Mutating a minibinder against ribosomal protein bL28

The target is large ribosomal subunit protein bL28 from Phocaeicola vulgatus.

Target sequence: MSKICQITGKKAMIGNNVSHSKRRTKRTFDVNLFTKKFYYVEQDCWISLNICANGLRVINKKGLDAALNEAVTKGYCDWKSIKIIG

Starting binder sequence: PSLEHVRRILRRLVEAVPDERLRAEARRLARVPRPSRRLNRALARLERRLGRVPPASKTMLFLVRQLRVATRAMQ

Predicted starting complex, target first:
């Protein structure tokens, strides 16, 4: 299953296993995702997010809490689904 | 240590949970001095009771989930 950036909502690139010569159609919002741990000061815990580079830039610019509040409001992630590490 | 971490979560739950009976149970469990199977069962029961209540705040939602993680770590 494809995943989306938990901060920006952009979809990960999906591998295409087409065995013939047809070109794969690129999607303009495909990104590479990576997992990064953050200390969530407001909740006094460590969390793990799956995000793209742009998502990391958003977090660095406006702070983790503001970025998460906006992402949840936009439906890109849910407070209940955020992985808590400790 | 895992027990002290659980106690910290329970004390924060006392401040975040609106239901007095759940607050009282969190307070009681925060005072238990030693880890035990009895304590683990009581913590699991408290976590389930908290999960059946709509969270009053983002803080309560995170604390209930932190409690689950921390109690599993004590086992």
């Amino acid at each position: 299953m494809s995943k989306i950036c938990q901060i920006t909502g952009k979809k990960a690139m999906i591998g295409n296993n087409v065995s013939h010569s047809k070109r794969r159609t690129k999607r303009t919002f495909d990104v590479n995702l990576f997992t990064k741990k953050f200390y969530y000061v407001e909740q006094d815990c460590w969390i793990s997010l799956n995000i793209c580079a742009n998502g990391l830039r958003v977090i660095n610019k406006k702070g983790l809490d503001a970025a998460l509040n906006e992402a949840v409001t936009k439906g890109y992630c849910d407070w209940k689904s955020i992985k808590i590490i400790g | 240590p895992s027990l002290e971490h659980v106690r910290r979560i329970l004390r924060r739950l006392v401040e975040a949970v609106p239901d007095e009976r759940l607050r009282a149970e969190a307070r009681r469990l925060a005072r238990v001095p030693r880890p035990s199977r009895r304590l683990n069962r009581a913590l699991a029961r408290l976590e389930r009771r908290l999960g059946r209540v709509p969270p009053a705040s983002k803080t309560m939602l995170f604390l209930v989930r932190q409690l689950r993680v921390a109690t599993r770590a004590m086992q």

All structures and effects on binding here are computed rather than measured, so they may be mistaken.

1. Q66→M + V69→I raises predicted affinity. In binder helix 4, M66 gives up glutamine's hydrogen bond to the backbone of target Q43 but still rests against target C45 and I84. I69 packs against target I84, which valine only grazed. Better hydrophobic contact may outweigh both that lost bond and a lost salt bridge between binder R12 and target D44. Both mutations are kept.

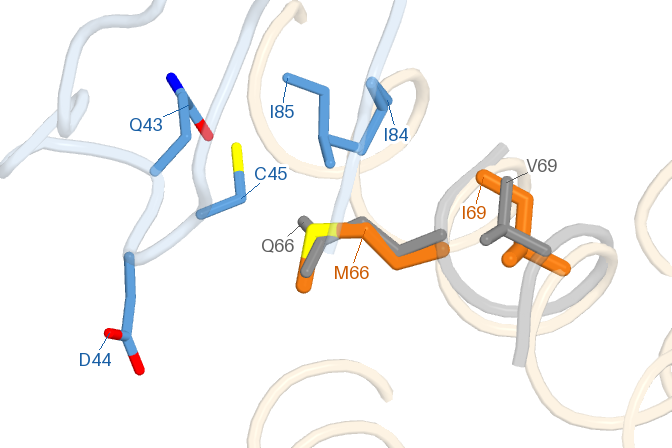
Q66→M + V69→I near target Q43, C45 and I84, with old side chains gray, new ones orange and target residues blue. In every panel, a dashed line is a polar contact in that particular model; the text follows the consensus of the predictions, so the two can differ.

2. K58→L + L61→I + F62→T ranks far worse than the best design so far. These helix 4 residues all lay against target W79, with K58 also bonding to target D65 and N69, and F62 reaching target Y40, Q43, C45 and I84. The mutant cannot be placed reliably on the target. Losing the charge and the ring plausibly hurts, but no single mutation can be blamed.

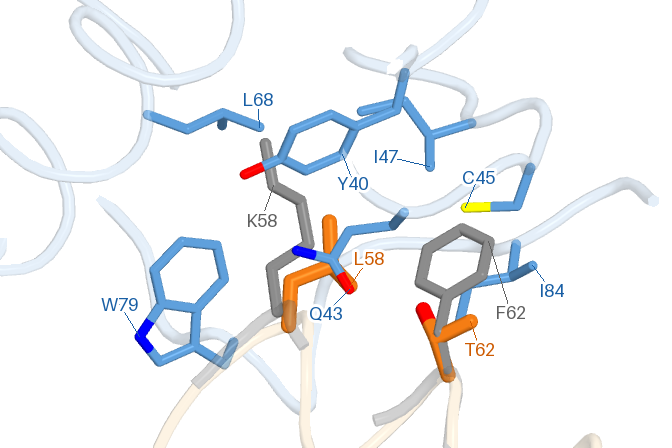
K58→L and F62→T, with the old binder overlaid on the new pose, near target Y40, C45, W79 and I84.

3. H5→R is predicted to boost binding. Histidine at this helix 1 position had no stable partner, whereas arginine forms a salt bridge with target D44 and hydrogen bonds to the backbone of target D44 and G86. Its length and dependable positive charge seem to suit this acidic spot. R5 is carried forward.

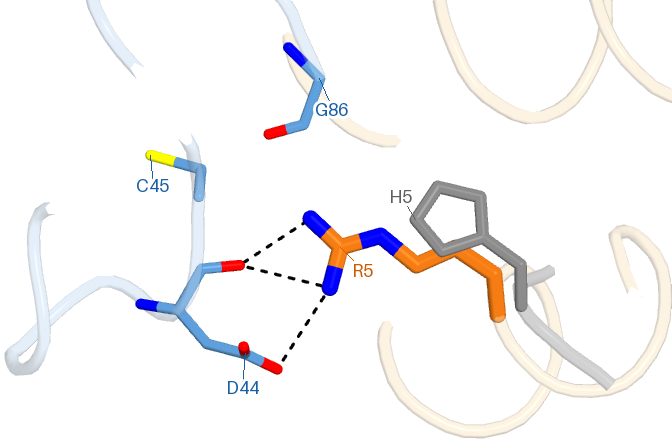
H5→R beside target D44, C45 and G86.

4. With L43→S + L63→A, predicted affinity falls slightly. Neither position, in helices 3 and 4, holds a contact with the target before or after. Binder R5 loses its bonds to target D44, and binder R12 rearranges its hydrogen bonds around target E42 and Q43, so any effect is probably indirect.

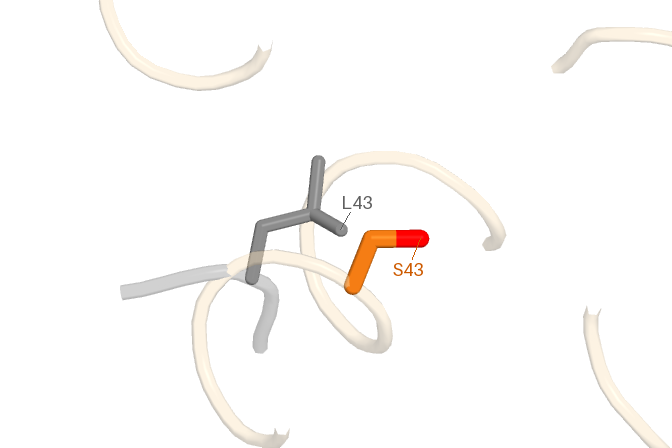
L43→S, with no target residue near enough to draw.

5. R5→H + I69→V is expected to reduce affinity. Histidine forfeits arginine's bonds to target D44 and G86, while valine lies against target G86 instead of I84. This agrees with the value of R5 in design 3, although the share due to position 69 is unknown.

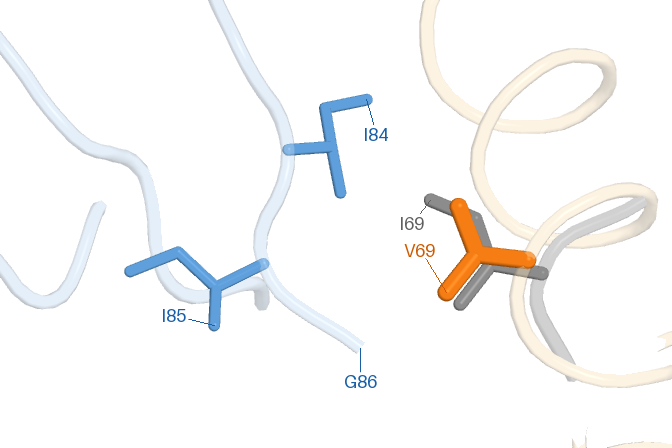
I69→V beside target I84, I85 and G86.

6. T59→Y is expected to make a much weaker binder. The helix 4 threonine only brushed target Q43, and with tyrosine no dependable binding arrangement emerges. A large ring may not fit next to the contacts of binder K58 and F62, but that remains a guess.

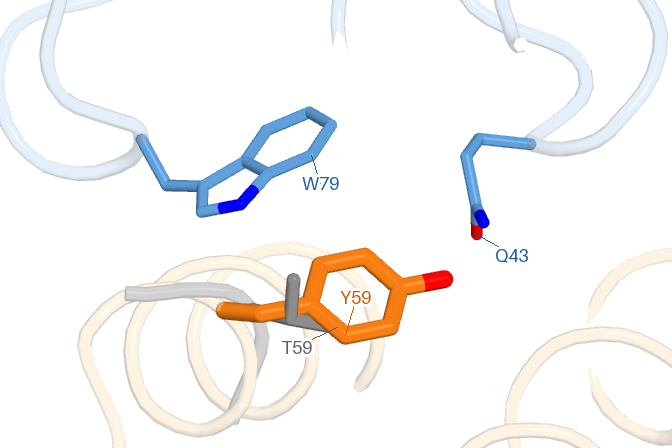
T59→Y, with the old binder overlaid on the new pose, near target Q43 and W79.

7. R5→K + E20→R + R65→E ranks worse. K5 stays positive but misses target D44 and only skims G86. In helix 4, R65 donated hydrogen bonds to the backbone of target W79, K80 and I82; glutamate cannot, and retains only the packing against target I84. Position 20, in helix 2, engages nothing on the target, so the lost arginines are the likelier causes.

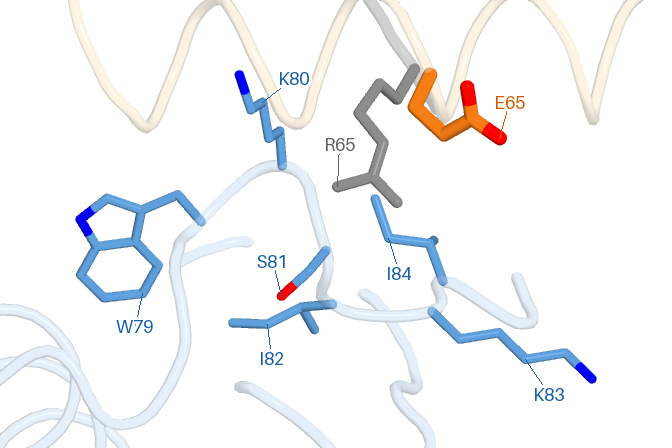
R65→E beside target W79, K80, I82 and I84.

8. E4→R + N40→V + V64→T leaves predicted affinity about level. These positions in helices 1, 3 and 4 have no lasting target contact in either form. Binder R5 loses its hydrogen bond to target G86 with no evident net cost, and the best design so far remains design 3.

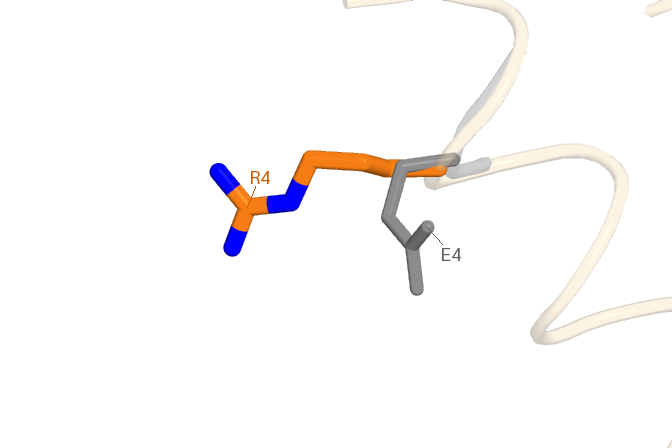
E4→R, with no target residue close by.

9. L61→W + M66→N + I69→L is predicted to diminish binding. W61 still meets target W79 and K80, and L69 still meets target I84, but the shorter, polar N66 keeps only target C45. Binder F62 also loses target W79, and binder R5 its bond to target G86. Poorer coverage of the hydrophobic surface may explain the drop.

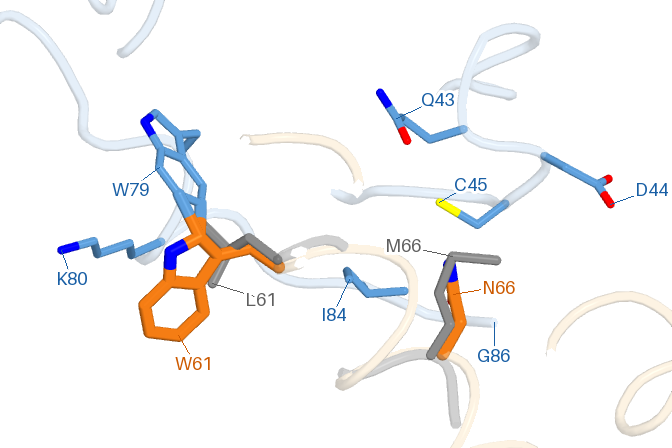
M66→N and L61→W near target C45, W79, K80 and I84.

10. With E4→R + N40→V + L43→S, predicted affinity rises slightly. None of these residues in helices 1 and 3, old or new, steadily touches the target, so the contacts do not explain the gain. All three mutations join the best design so far.

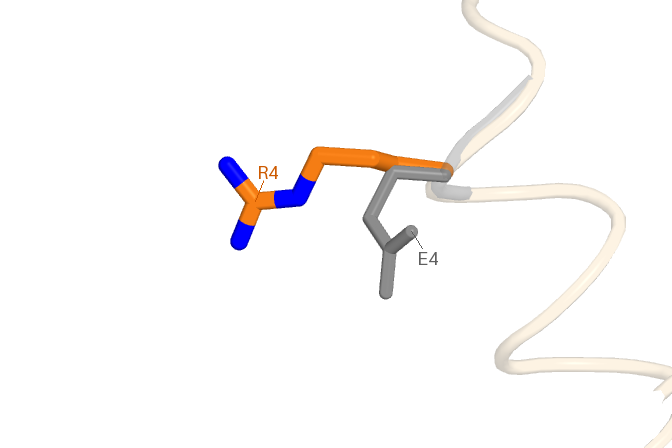
E4→R in binder helix 1, with no target residue in range.

11. R5→H + L61→F + I69→V ranks far worse. H5 loses the bonds to target D44 and G86, and V69 scarcely reaches target I84. F61 keeps leucine's partners, yet binder R65 loses its hydrogen bonds to target W79 and I82. Binder R12 regains its salt bridge to target D44, evidently too little to compensate. The drop exceeds that of design 5, hinting that the ring adds a cost.

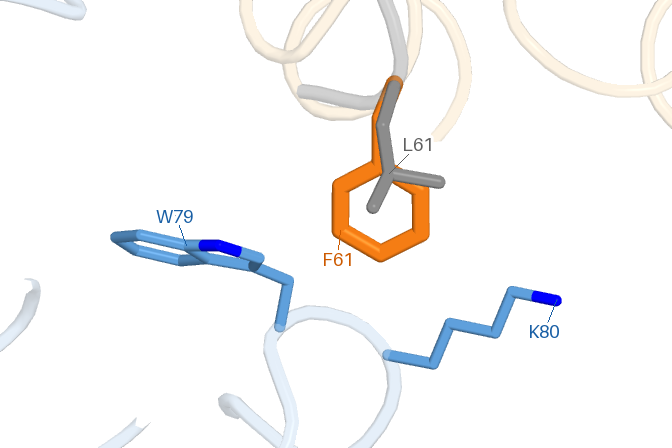
L61→F beside target W79 and K80.

12. R5→N + K58→H + R65→Y is expected to reduce affinity sharply. It removes the long, positive side chains that paired with target D44 and D65 and bonded to the target backbone around K80. The mutant's placement is too uncertain to read new contacts or divide the blame.

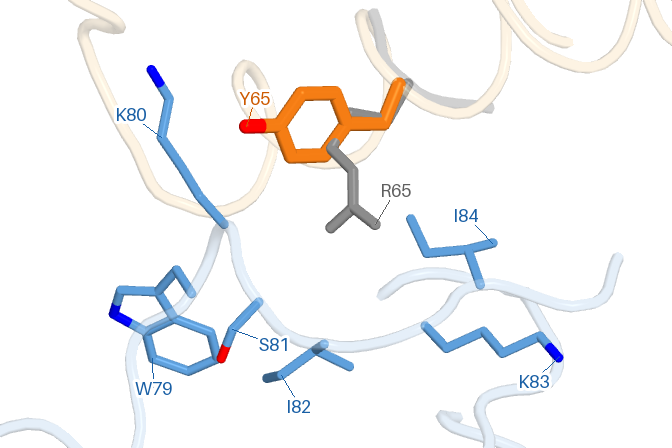
R65→Y with target W79, K80, I82 and I84.

13. With T59→E + R65→Q + M66→P, predicted affinity falls steeply. E59, like threonine, merely grazes target Q43. Q65 loses arginine's backbone hydrogen bonds, and P66 loses target C45. Binder K58 also drops its salt bridge to target D65, and binder I69 slides from target I84 to I85. Proline, lacking a backbone NH, may additionally distort helix 4.

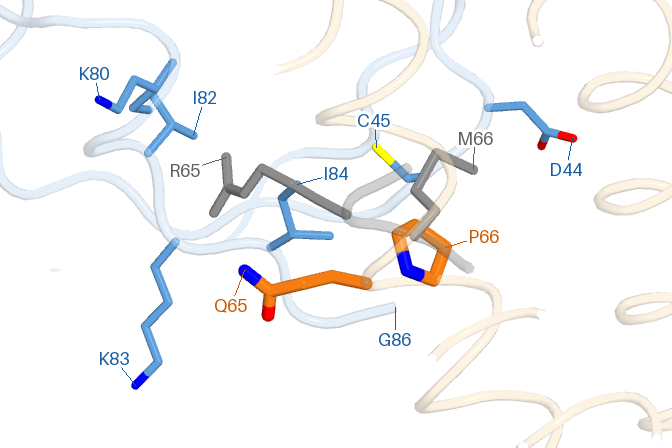
R65→Q and M66→P near target C45, K80, I82 and I84.

14. L63→A + V64→T is expected to enhance affinity slightly. Neither helix 4 position engages the target directly. Binder K58 now also leans on target Q43, and binder R12 bonds to that residue's side chain instead of its backbone, suggesting a subtle repositioning. Each mutation appeared earlier in a combination that brought no gain, so context may matter. Both are kept.

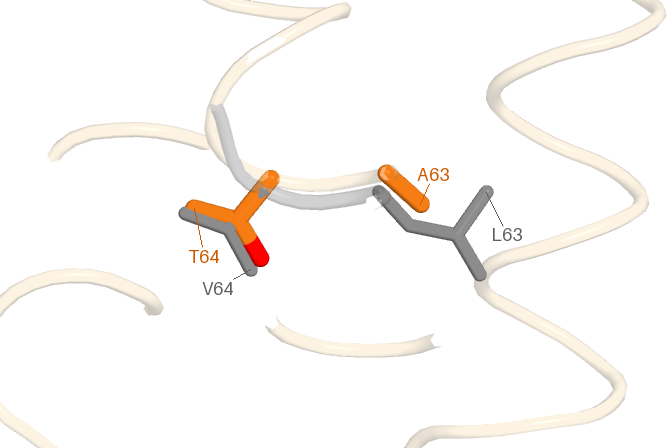
L63→A + V64→T, with no target residue near enough to show.

15. R5→H + R65→Q is expected to give a weaker binder. H5 lets go of target D44 and G86, while Q65 touches target I84 without bonding to the nearby backbone. Glutamine can donate hydrogen bonds but probably lacks the reach. Binder K58 and M66 also lose their packing against target Q43 and I84, respectively.

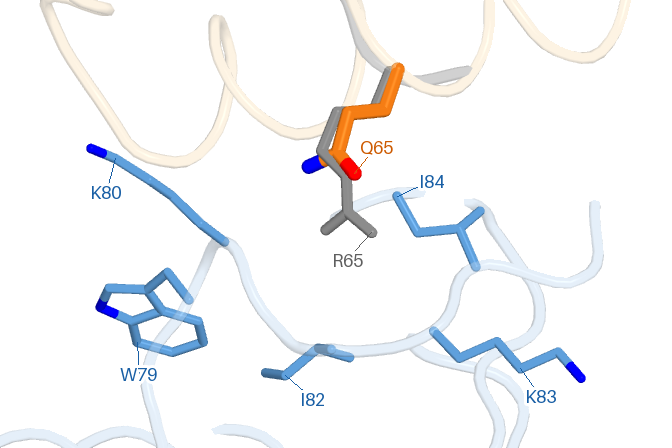
R65→Q beside target W79, K80, I82 and I84.

16. M66→Q ranks slightly worse. Glutamine keeps the contacts with target C45 and I84 and adds hydrogen bonds to the backbone of target Q43 and D44, although binder R5 loses its bond to target G86. The new bonds may not repay the cost of stripping water from an amide. Made alone, this reversal shows a small predicted preference for methionine.

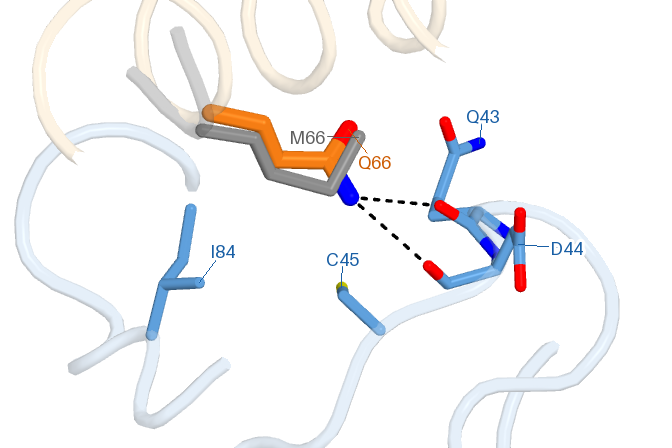
M66→Q beside target Q43, D44, C45 and I84.

17. R5→H + E15→A + L61→F lowers predicted affinity. H5 hardly reaches target D44, and position 15 in helix 1 stays out of contact. F61 adds target I84 to its partners, but binder R65 again loses its bonds to target W79 and I82, as in design 11. The ring may be crowding the arginine one helical turn away.

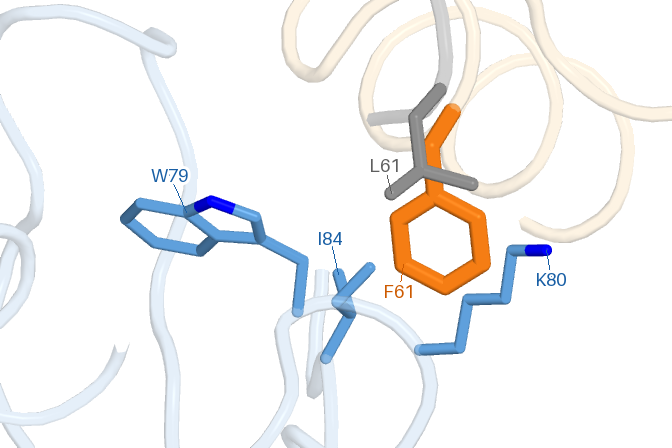
L61→F near target W79, K80 and I84.

18. L61→Y is predicted to diminish binding greatly. Tyrosine retains target W79 and K80, adds I84 and hydrogen bonds to the K80 backbone. However, binder R65 loses its bond to target W79, R5 its salt bridge to target D44, and K58 its contact with target Q43. The larger side chain seems to gain local contacts by unsettling more valuable ones.

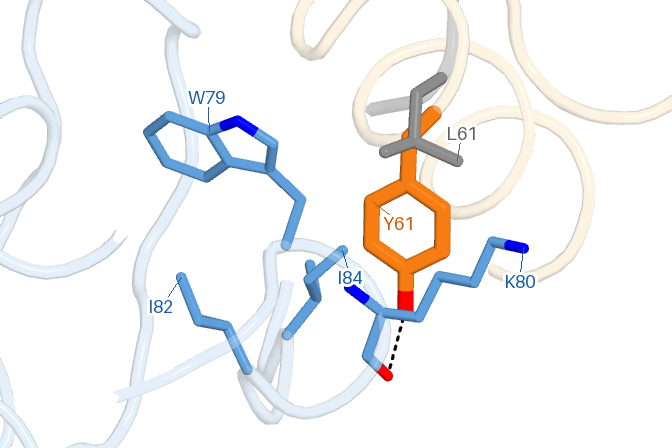
L61→Y beside target W79, K80, I82 and I84.

The best design overall is design 14, which ranks far better than the start and carries E4→R + H5→R + N40→V + L43→S + L63→A + V64→T + Q66→M + V69→I.

Final binder sequence: PSLRRVRRILRRLVEAVPDERLRAEARRLARVPRPSRRLVRASARLERRLGRVPPASKTMLFATRMLRIATRAMQ

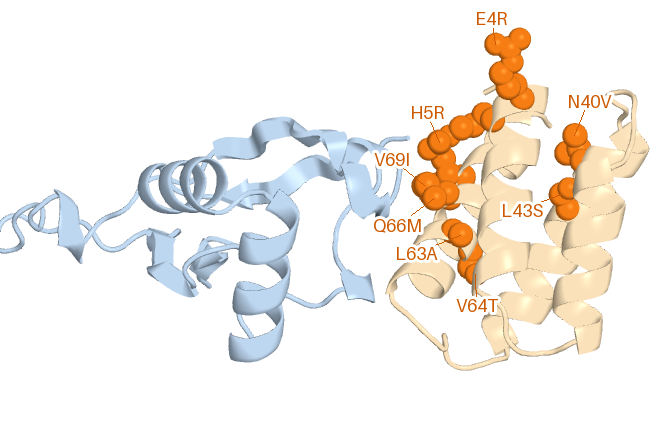
The final complex, with the target pale blue, the binder pale orange and side chains that differ from the start as orange spheres.

The predictions favor a binder that surrounds a hydrophobic center with long, positive side chains. On helix 1, R5 and R8 pair with target D44, while R12 bonds to target E42 and Q43; of these, only position 5 was varied. On helix 4, K58 reaches target D65 and N69, and R65 bonds to the backbone of target W79, K80 and I82. The center is a modestly sized aliphatic L61, an aromatic F62 and nonpolar M66 and I69, together covering target Y40, C45, W79 and I84. Support for binder K58, F62, R65 and I69 comes only from contacts and combined mutations.

The predictions argue against aromatic rings at binder positions 59 and 61, replacing R5 or R65, and polar residues or proline at 66. Mutations away from the interface shift the ranking only slightly at most, and an added contact is worth judging by what it displaces elsewhere.